# Tuning a minibinder against a Bacillota (2Fe-2S) ferredoxin domain-containing protein

Target sequence: MKIAICTGSKCTFYGSSHIIESLEDLQESMQTMEGIRDDFVLEIELLPCEGHCKGDEKVAPLVYVDGEAVPMATGPMIMERVLNEAMRID

Starting binder, 88 residues: SSEEDEEERTRRVKRAIEEMLEDMAEKYIEKLKEIEDKEEKERRIAKAVGIMYAIGLVMARQGGVNVEVIKDFIEKELEKIGERLKNN

Predicted complex (target, then binder):
């Protein structure tokens, strides 16, 4: 599972650094959790700004979950996406 | 009846969530008690609670329990855990 996080100045202002910290903390906690799939891998990629959020506050912070754009992302929102996959029973 | 089956499922999911969160709380207590800076410790506690809340919600959804039914339960459990983390 790959999470790509925009690190442009507007996305940083609206909290992308908090999302990054949340995912790093979650990744550490999952190392000692039961119920995490043995084959689950979390990749965190930091992206330069590509202009998708220029002038429009309703987009920042922008995060991509396996390529799907998630505008106005929050730590809890992204963590839930990660956990749904990490704890998937199939 | 299907109402009794749903109530029993909810009880099982609540128990599973409680056990998971209690296990996580014990690990966080051990990890965080070494933090001397009060403000840093409170920041770390808030993050830990956020993670445990997300896990509780995911477990509830995977267990087929309505979030509205389980949300207050999770919040009450985490309020108690948060106080334990603050007090060691």
């Amino acid at each position: 599972m790959k999470i790509a996080i925009c690190t442009g100045s507007k996305c940083t202002f609206y909290g992308s650094s908090h999302i990054i910290e949340s995912l790093e903390d979650l990744q550490e906690s999952m190392q000692t959790m039961e119920g995490i799939r043995d084959d689950f891998v979390l990749e965190i990629e930091l992206l330069p700004c590509e202009g998708h959020c220029k002038g429009d506050e309703k987009v920042a912070p922008l995060v991509y979950v396996d390529g799907e754009a998630v505008p106005m992302a929050t730590g809890p929102m992204i963590m839930e996406r990660v956990l749904n996959e990490a704890m998937r029973i199939d | 009846s299907s109402e009794e089956d749903e109530e029993e499922r909810t009880r099982r999911v609540k128990r599973a969530i409680e056990e998971m969160l209690e296990d996580m709380a014990e690990k966080y207590i051990e990890k965080l008690k070494e933090i001397e800076d009060k403000e840093e410790k409170e920041r770390r506690i808030a993050k830990a609670v956020g993670i445990m809340y997300a896990i509780g919600l995911v477990m509830a959804r995977q267990g087929g329990v309505n979030v509205e039914v389980i949300k207050d339960f999770i919040e009450k459990e985490l309020e108690k855990i948060g106080e334990r983390l603050k007090n060691n």

The site on this ferredoxin domain-containing protein was mostly helical. One stretch of the target presented the acidic E21, D25 and E28 alongside L26, with M33 in the loop that followed. Another supplied the hydrophobic M79, L83 and M87, together with E80 and N84. The binder met this surface with its first and second helices.

All structures and binding effects described here were computed, and none was measured. Each trial mutated the best design up to that point, called the template, and was compared with it.

## Helix 2 across the hydrophobic patch and its acidic borders

Trial 1 made I55F, at a helix 2 isoleucine that rested against target M33 and L83. With it applied, predicted binding was reduced, and the template stayed as it was. The phenylalanine kept those neighbours and also reached target L26 and M87, while binder M24 met target M33. Touching more residues did not amount to a better fit, possibly because the rigid ring was too bulky for this space.

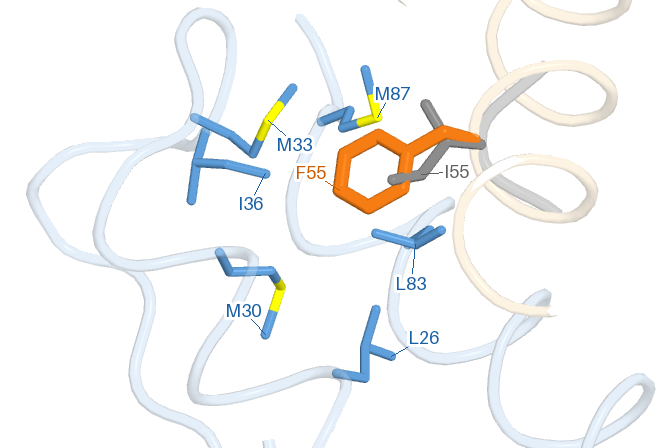
I55F, with the old side chain in gray, the new one in orange, and target L26, M30, M33, I36, L83 and M87 in blue. Each close-up shows one of several predicted models, with close polar atoms joined by dashes; the description keeps to bonds found in a majority of the models.

Trial 2 made R61Y, further along helix 2, where the arginine formed a salt bridge with target E80. The mutation rendered the binder far less potent in the prediction and was dropped. No reliable bound arrangement emerged, so there were no new contacts to read. The large aromatic side chain may have been hard to accommodate, and this trial alone could not show whether the lost charge mattered.

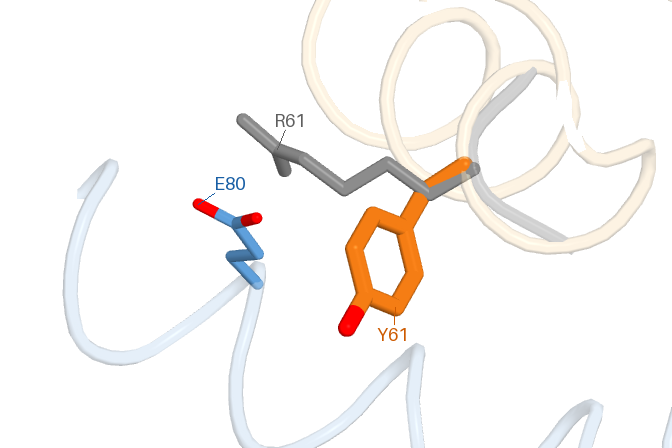
R61Y near target E80, with the variant laid onto the template's pose.

Trial 3 made K47I, replacing a helix 2 lysine that paired with target E21 and D25. Following this mutation, the target was predicted to be bound better, and the variant became the template. The isoleucine lay against target H18, S22 and D25, while binder R44 took over the salt bridges to E21 and D25. The likely benefit was added packing with the charge pairing still supplied, now from about one helical turn away.

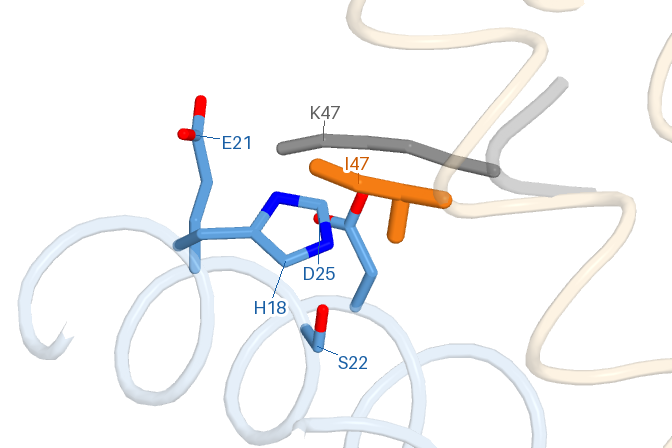
K47I among target H18, E21, S22 and D25.

Trial 4 made R43Q+I47V in helix 2. Binder R43 had formed a salt bridge with target E21, and I47 had touched target H18, S22 and D25. The pair yielded a binder expected to grip far less firmly, and it was discarded. Both new residues ended up by target I89, Q43 only grazing it, and binder R44 lost its bridge to target E21. Removing a charge and trimming the packing together may have unseated this end of the helix, though neither mutation could be blamed alone.

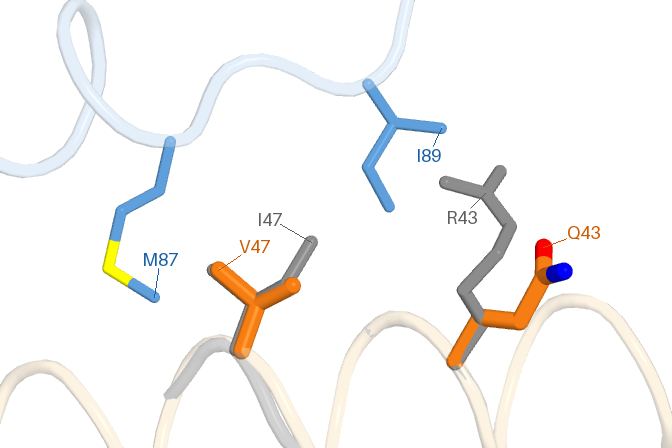
R43Q+I47V near target M87 and I89, with the old binder laid onto the new pose.

Trial 5 made V58E, at a helix 2 valine nestled against target L83 and M87. Once the binder took on this mutation, its modelled engagement was impaired, so the valine stayed. The binder docked differently, with the glutamate against target M79 and close to the like charge of target D25. A carboxylate is costly to bury among hydrophobic side chains, which probably disfavored the original arrangement.

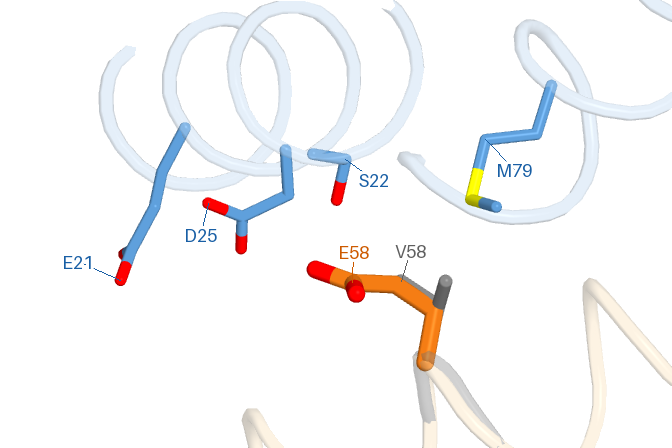
V58E with target E21, S22, D25 and M79, the old binder superimposed on the new pose.

Trial 6 made A54H, at a helix 2 alanine that only brushed target E80 and L83. With histidine there, computed binding was greatly reduced, and the mutation was rejected. The variant could not be placed on the target with any certainty. A plausible reading is that the helix ran too close to the target here to admit a polar ring.

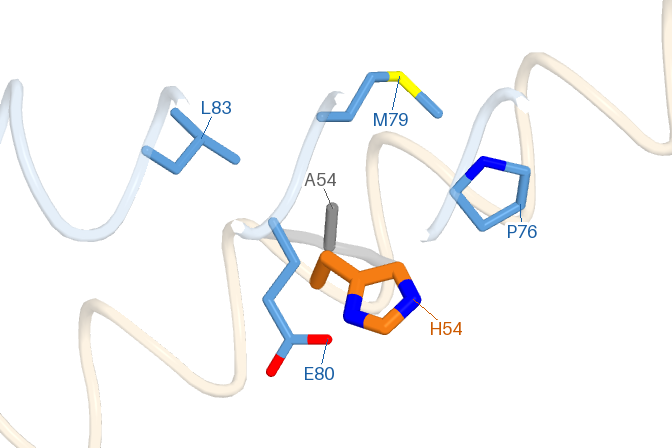
A54H beside target P76, M79, E80 and L83.

Trial 7 made Q62K, at a helix 2 glutamine that leaned on target M87 and hydrogen-bonded to its backbone. This left the binder's predicted potency about the same, and the template was unchanged. The lysine bonded to the backbone of target N84 instead and touched both N84 and M87. Either long side chain with a hydrogen-bond donor at its tip seemed able to serve this edge.

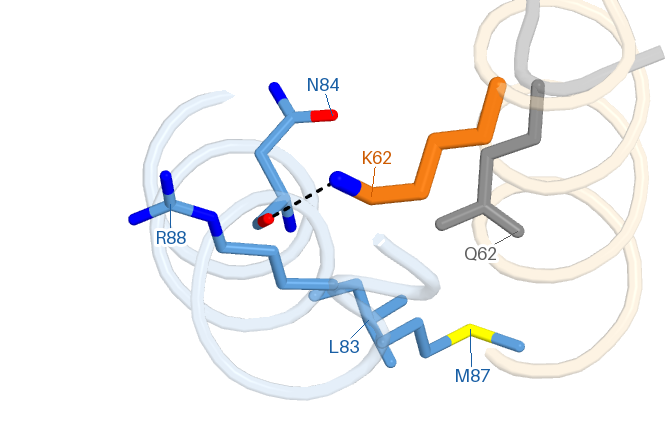
Q62K with target L83, N84, M87 and R88.

## Helices 1 and 2 along the acidic stretch

Trial 8 made M24Q+A46E. Binder M24, in helix 1, had grazed target S29, while A46, in helix 2, had no lasting contact with the target. After these mutations, the target was expected to be bound better, and both were carried into the template. Q24 made only light contact with target S29 and M33, and E46 found no steady partner. The contacts did not explain the gain, and neither mutation was tested alone.

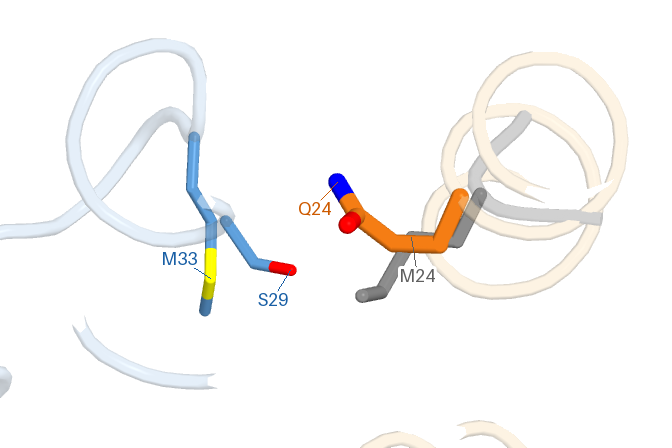
M24Q near target S29 and M33.

Trial 9 made I47Y+R61H. In this template, binder I47 lay against target H18, E21, S22 and D25, and binder R61 paired with target E80. The resulting binder was modelled to grip about as firmly and was not adopted. The tyrosine hydrogen-bonded to target H18 and E21, binder R44 lost its bridge to E21, and the new histidine merely skimmed target N84. Gains and losses may have cancelled, but the bridge to target E80 was apparently dispensable in this combination.

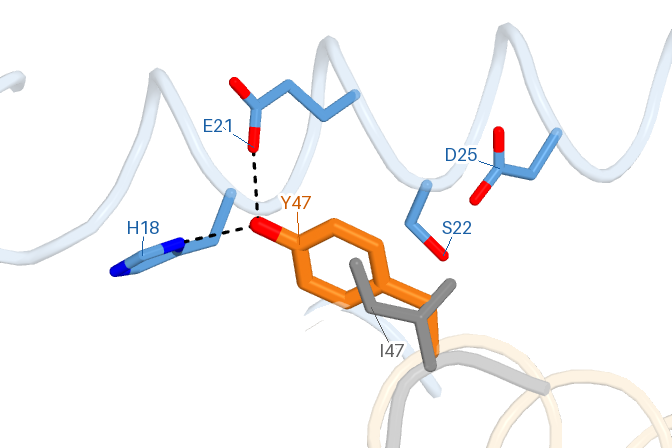
I47Y among target H18, E21, S22 and D25.

Trial 10 made I51V, in the middle of helix 2, where the isoleucine touched target D25, L26 and M79. With the binder carrying valine, predicted engagement was enhanced, and this became the template. V51 sat against target S22, L26 and M79, and binder Q24 gained a hydrogen bond to target S29. Meanwhile, binder K27 and Y28 lost their hydrogen bonds to target T32 and S29, respectively, and binder I47 left target S22. Shedding a little bulk while staying hydrophobic may have let both helices settle more comfortably.

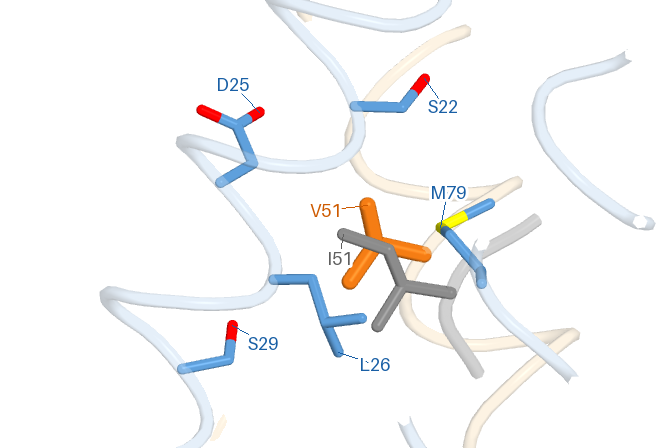
I51V with target S22, D25, L26, S29 and M79.

## The binder's outer surface

Trial 11 made R84V in the binder's helix 3, where the arginine had no steady contact with the target. With this applied, binding was predicted to be reduced, so the arginine was kept. The valine made no steady contact either, although binder K27 gained a hydrogen bond to target T32, I47 regained target S22, and Q24 lost its packing against target S29. These shifts offered no clear explanation. Valine favors helices less than arginine does, so the cost may have been to the binder's own fold.

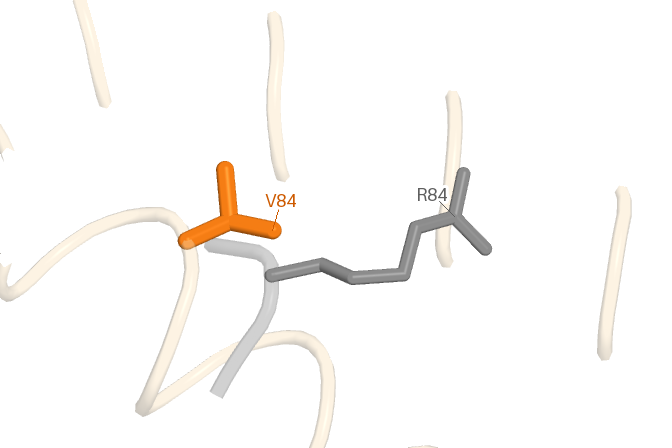
R84V, with no target residue close enough to be drawn.

Trial 12 made E3G, near the start of helix 1, at a glutamate with no consistent target partner. It rendered the binder neither more nor less potent in the prediction and was not retained. The glycine likewise stayed clear of the target. Glycine tends to loosen helices, but that probably mattered little so near the chain's end, where they often fray anyway.

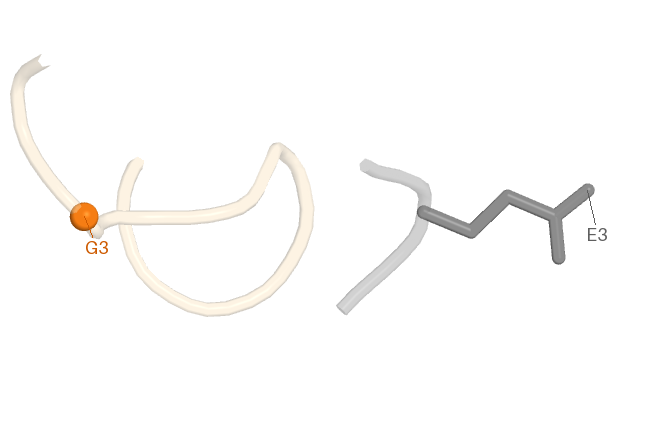
E3G, with the old binder laid onto the new pose and no target residue near enough to show.

## Back to the contact face of helix 2

Trial 13 made A54V, at an alanine that by now rested on target M79. Following the mutation, the target was computed to be bound about as well as by the template, which kept its alanine. The valine touched target P76 and E80 as well as M79. Set beside the histidine result, this suggested room for a small hydrophobic side chain, with little to gain from the extra contact.

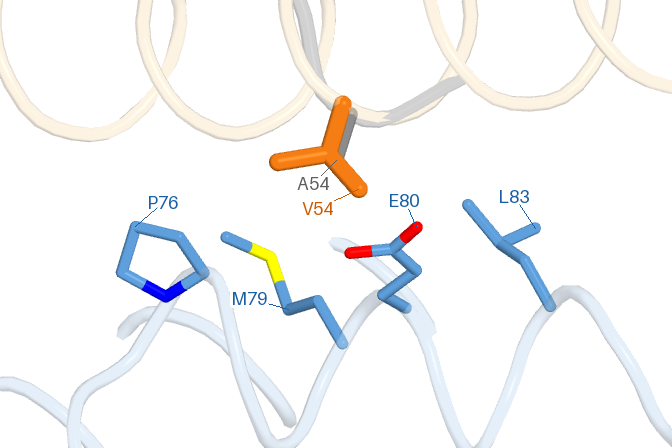
A54V beside target P76, M79, E80 and L83.

Trial 14 made A54V+V58F, at residues that touched target M79 and L83, respectively. This yielded a binder predicted to grip less firmly, and it was set aside. V54 met target P76 and M79, while F58 spread over target L83, N84 and M87. Binder I55 lost target L83, M20 lost target M33, Q62 lost its bond to the target M87 backbone, and binder E40 came near the like-charged target E21. The added bulk seemed to displace neighbouring contacts, with suspicion falling on the phenylalanine because A54V alone had been neutral.

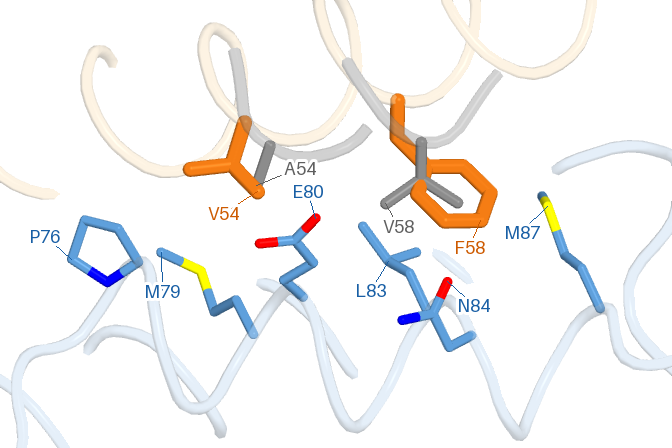
A54V+V58F with target P76, M79, E80, L83, N84 and M87.

Trial 15 made V58R, replacing the valine that sat on target L83. When the binder took on arginine, its expected engagement was severely impaired, and the template stood. No dependable docking was found. As with glutamate, a longer, charged side chain probably suited this hydrophobic spot poorly, even on a target with so many acidic residues.

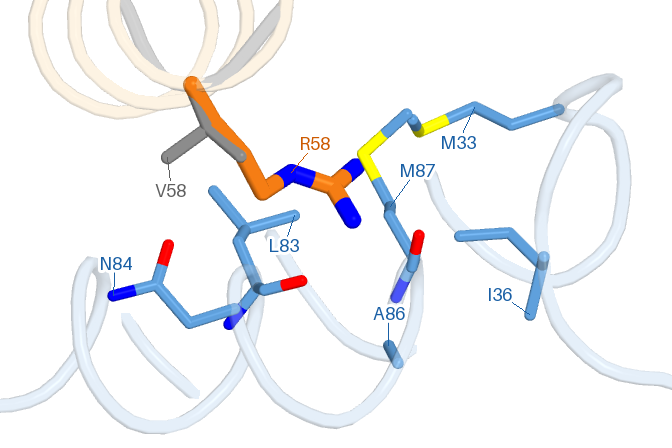
V58R laid onto the template's pose, with target M33, I36, L83, N84, A86 and M87.

Trial 16 made R61S, at the arginine paired with target E80. With serine in place, modelled binding was maintained, though the template kept arginine. The serine had no steady target contact, and binder V58 now touched target E80. The salt bridge therefore appeared optional, and the R61Y result more likely reflected tyrosine's bulk or shape than the missing charge.

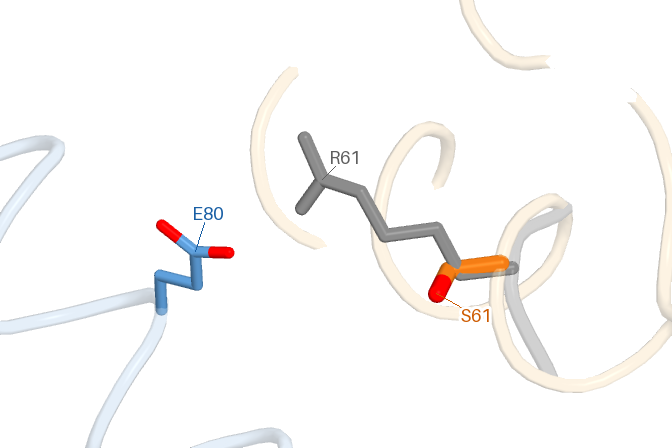
R61S near target E80.

Trial 17 made V58F alone, again replacing the valine against target L83. It rendered the binder less potent by prediction and was not kept. The ring again covered target L83, N84 and M87, while binder I55 lost target L83 and Q62 lost its bond to the target M87 backbone. Phenylalanine was thus enough to cause a setback without A54V, probably by crowding its neighbours off the target.

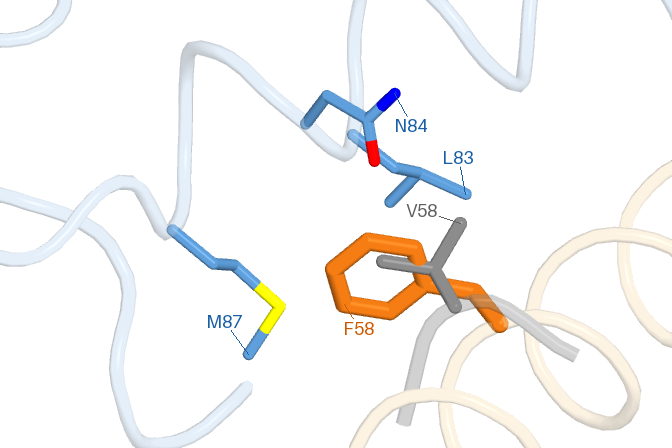
V58F against target L83, N84 and M87.

Trial 18 made R43N, at the arginine that bridged to target E21. Afterwards, the target was predicted to be bound about as well as before, and the template was retained. The asparagine only brushed E21, while binder V58 picked up target E80 and Q24 lost its packing on target S29. Binder R44 presumably supplied enough charge pairing, which suggested that losing the R43 charge did not by itself explain trial 4.

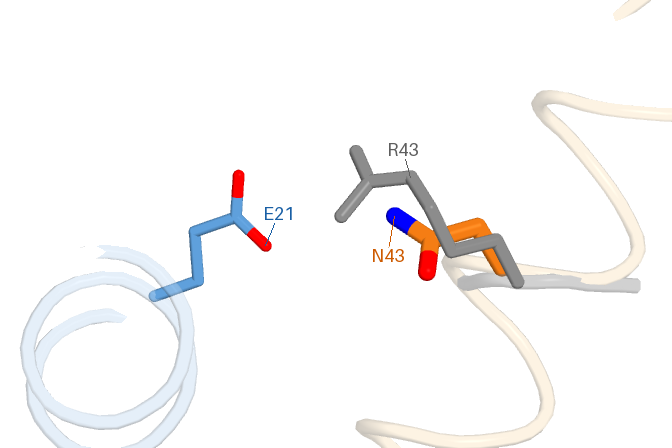
R43N near target E21.

## The whole interface

The best design carried M24Q+A46E+K47I+I51V. It was predicted to bind far better than the starting binder, and its interface was modelled with confidence.

Final sequence: SSEEDEEERTRRVKRAIEEMLEDQAEKYIEKLKEIEDKEEKERRIEIAVGVMYAIGLVMARQGGVNVEVIKDFIEKELEKIGERLKNN

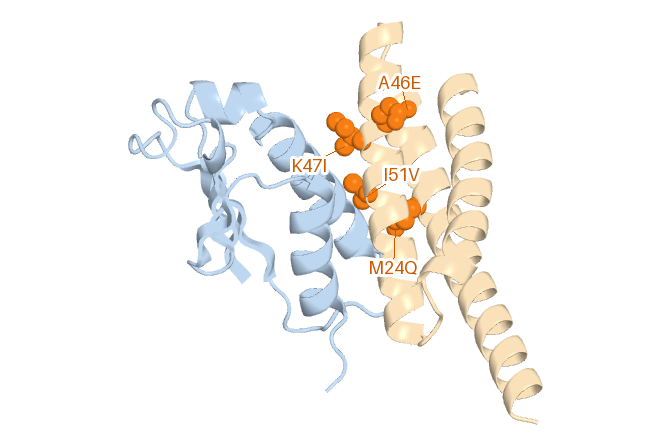
The final complex, with the target in pale blue, the binder in pale orange, and side chains that differ from the start as orange spheres.

The predictions favored a compact hydrophobic face on binder helix 2, with V51, A54, I55 and V58 covering target L26, M33, M79 and L83. Valine did better than isoleucine at 51, alanine or valine served at 54, and the original I55 and V58 outdid every replacement tried.

Along the acidic stretch, they favored isoleucine over lysine at binder position 47, with R44 pairing with target E21 and D25. Helix 1 completed the surface: M20 lay on target M33 and E34, Q24 hydrogen-bonded to target S29 and T32, and K31 paired with target D25 and E28. The binder's edges were more forgiving, accepting asparagine at 43, serine at 61 or lysine at 62.

The binder changes to avoid, going by the predictions, were phenylalanine at 55 or 58, either charge at 58, histidine at 54, tyrosine at 61, the R43Q+I47V combination, and valine at 84. In the hydrophobic centre, modest side chains that left their neighbours in place fared better than large ones that reached further.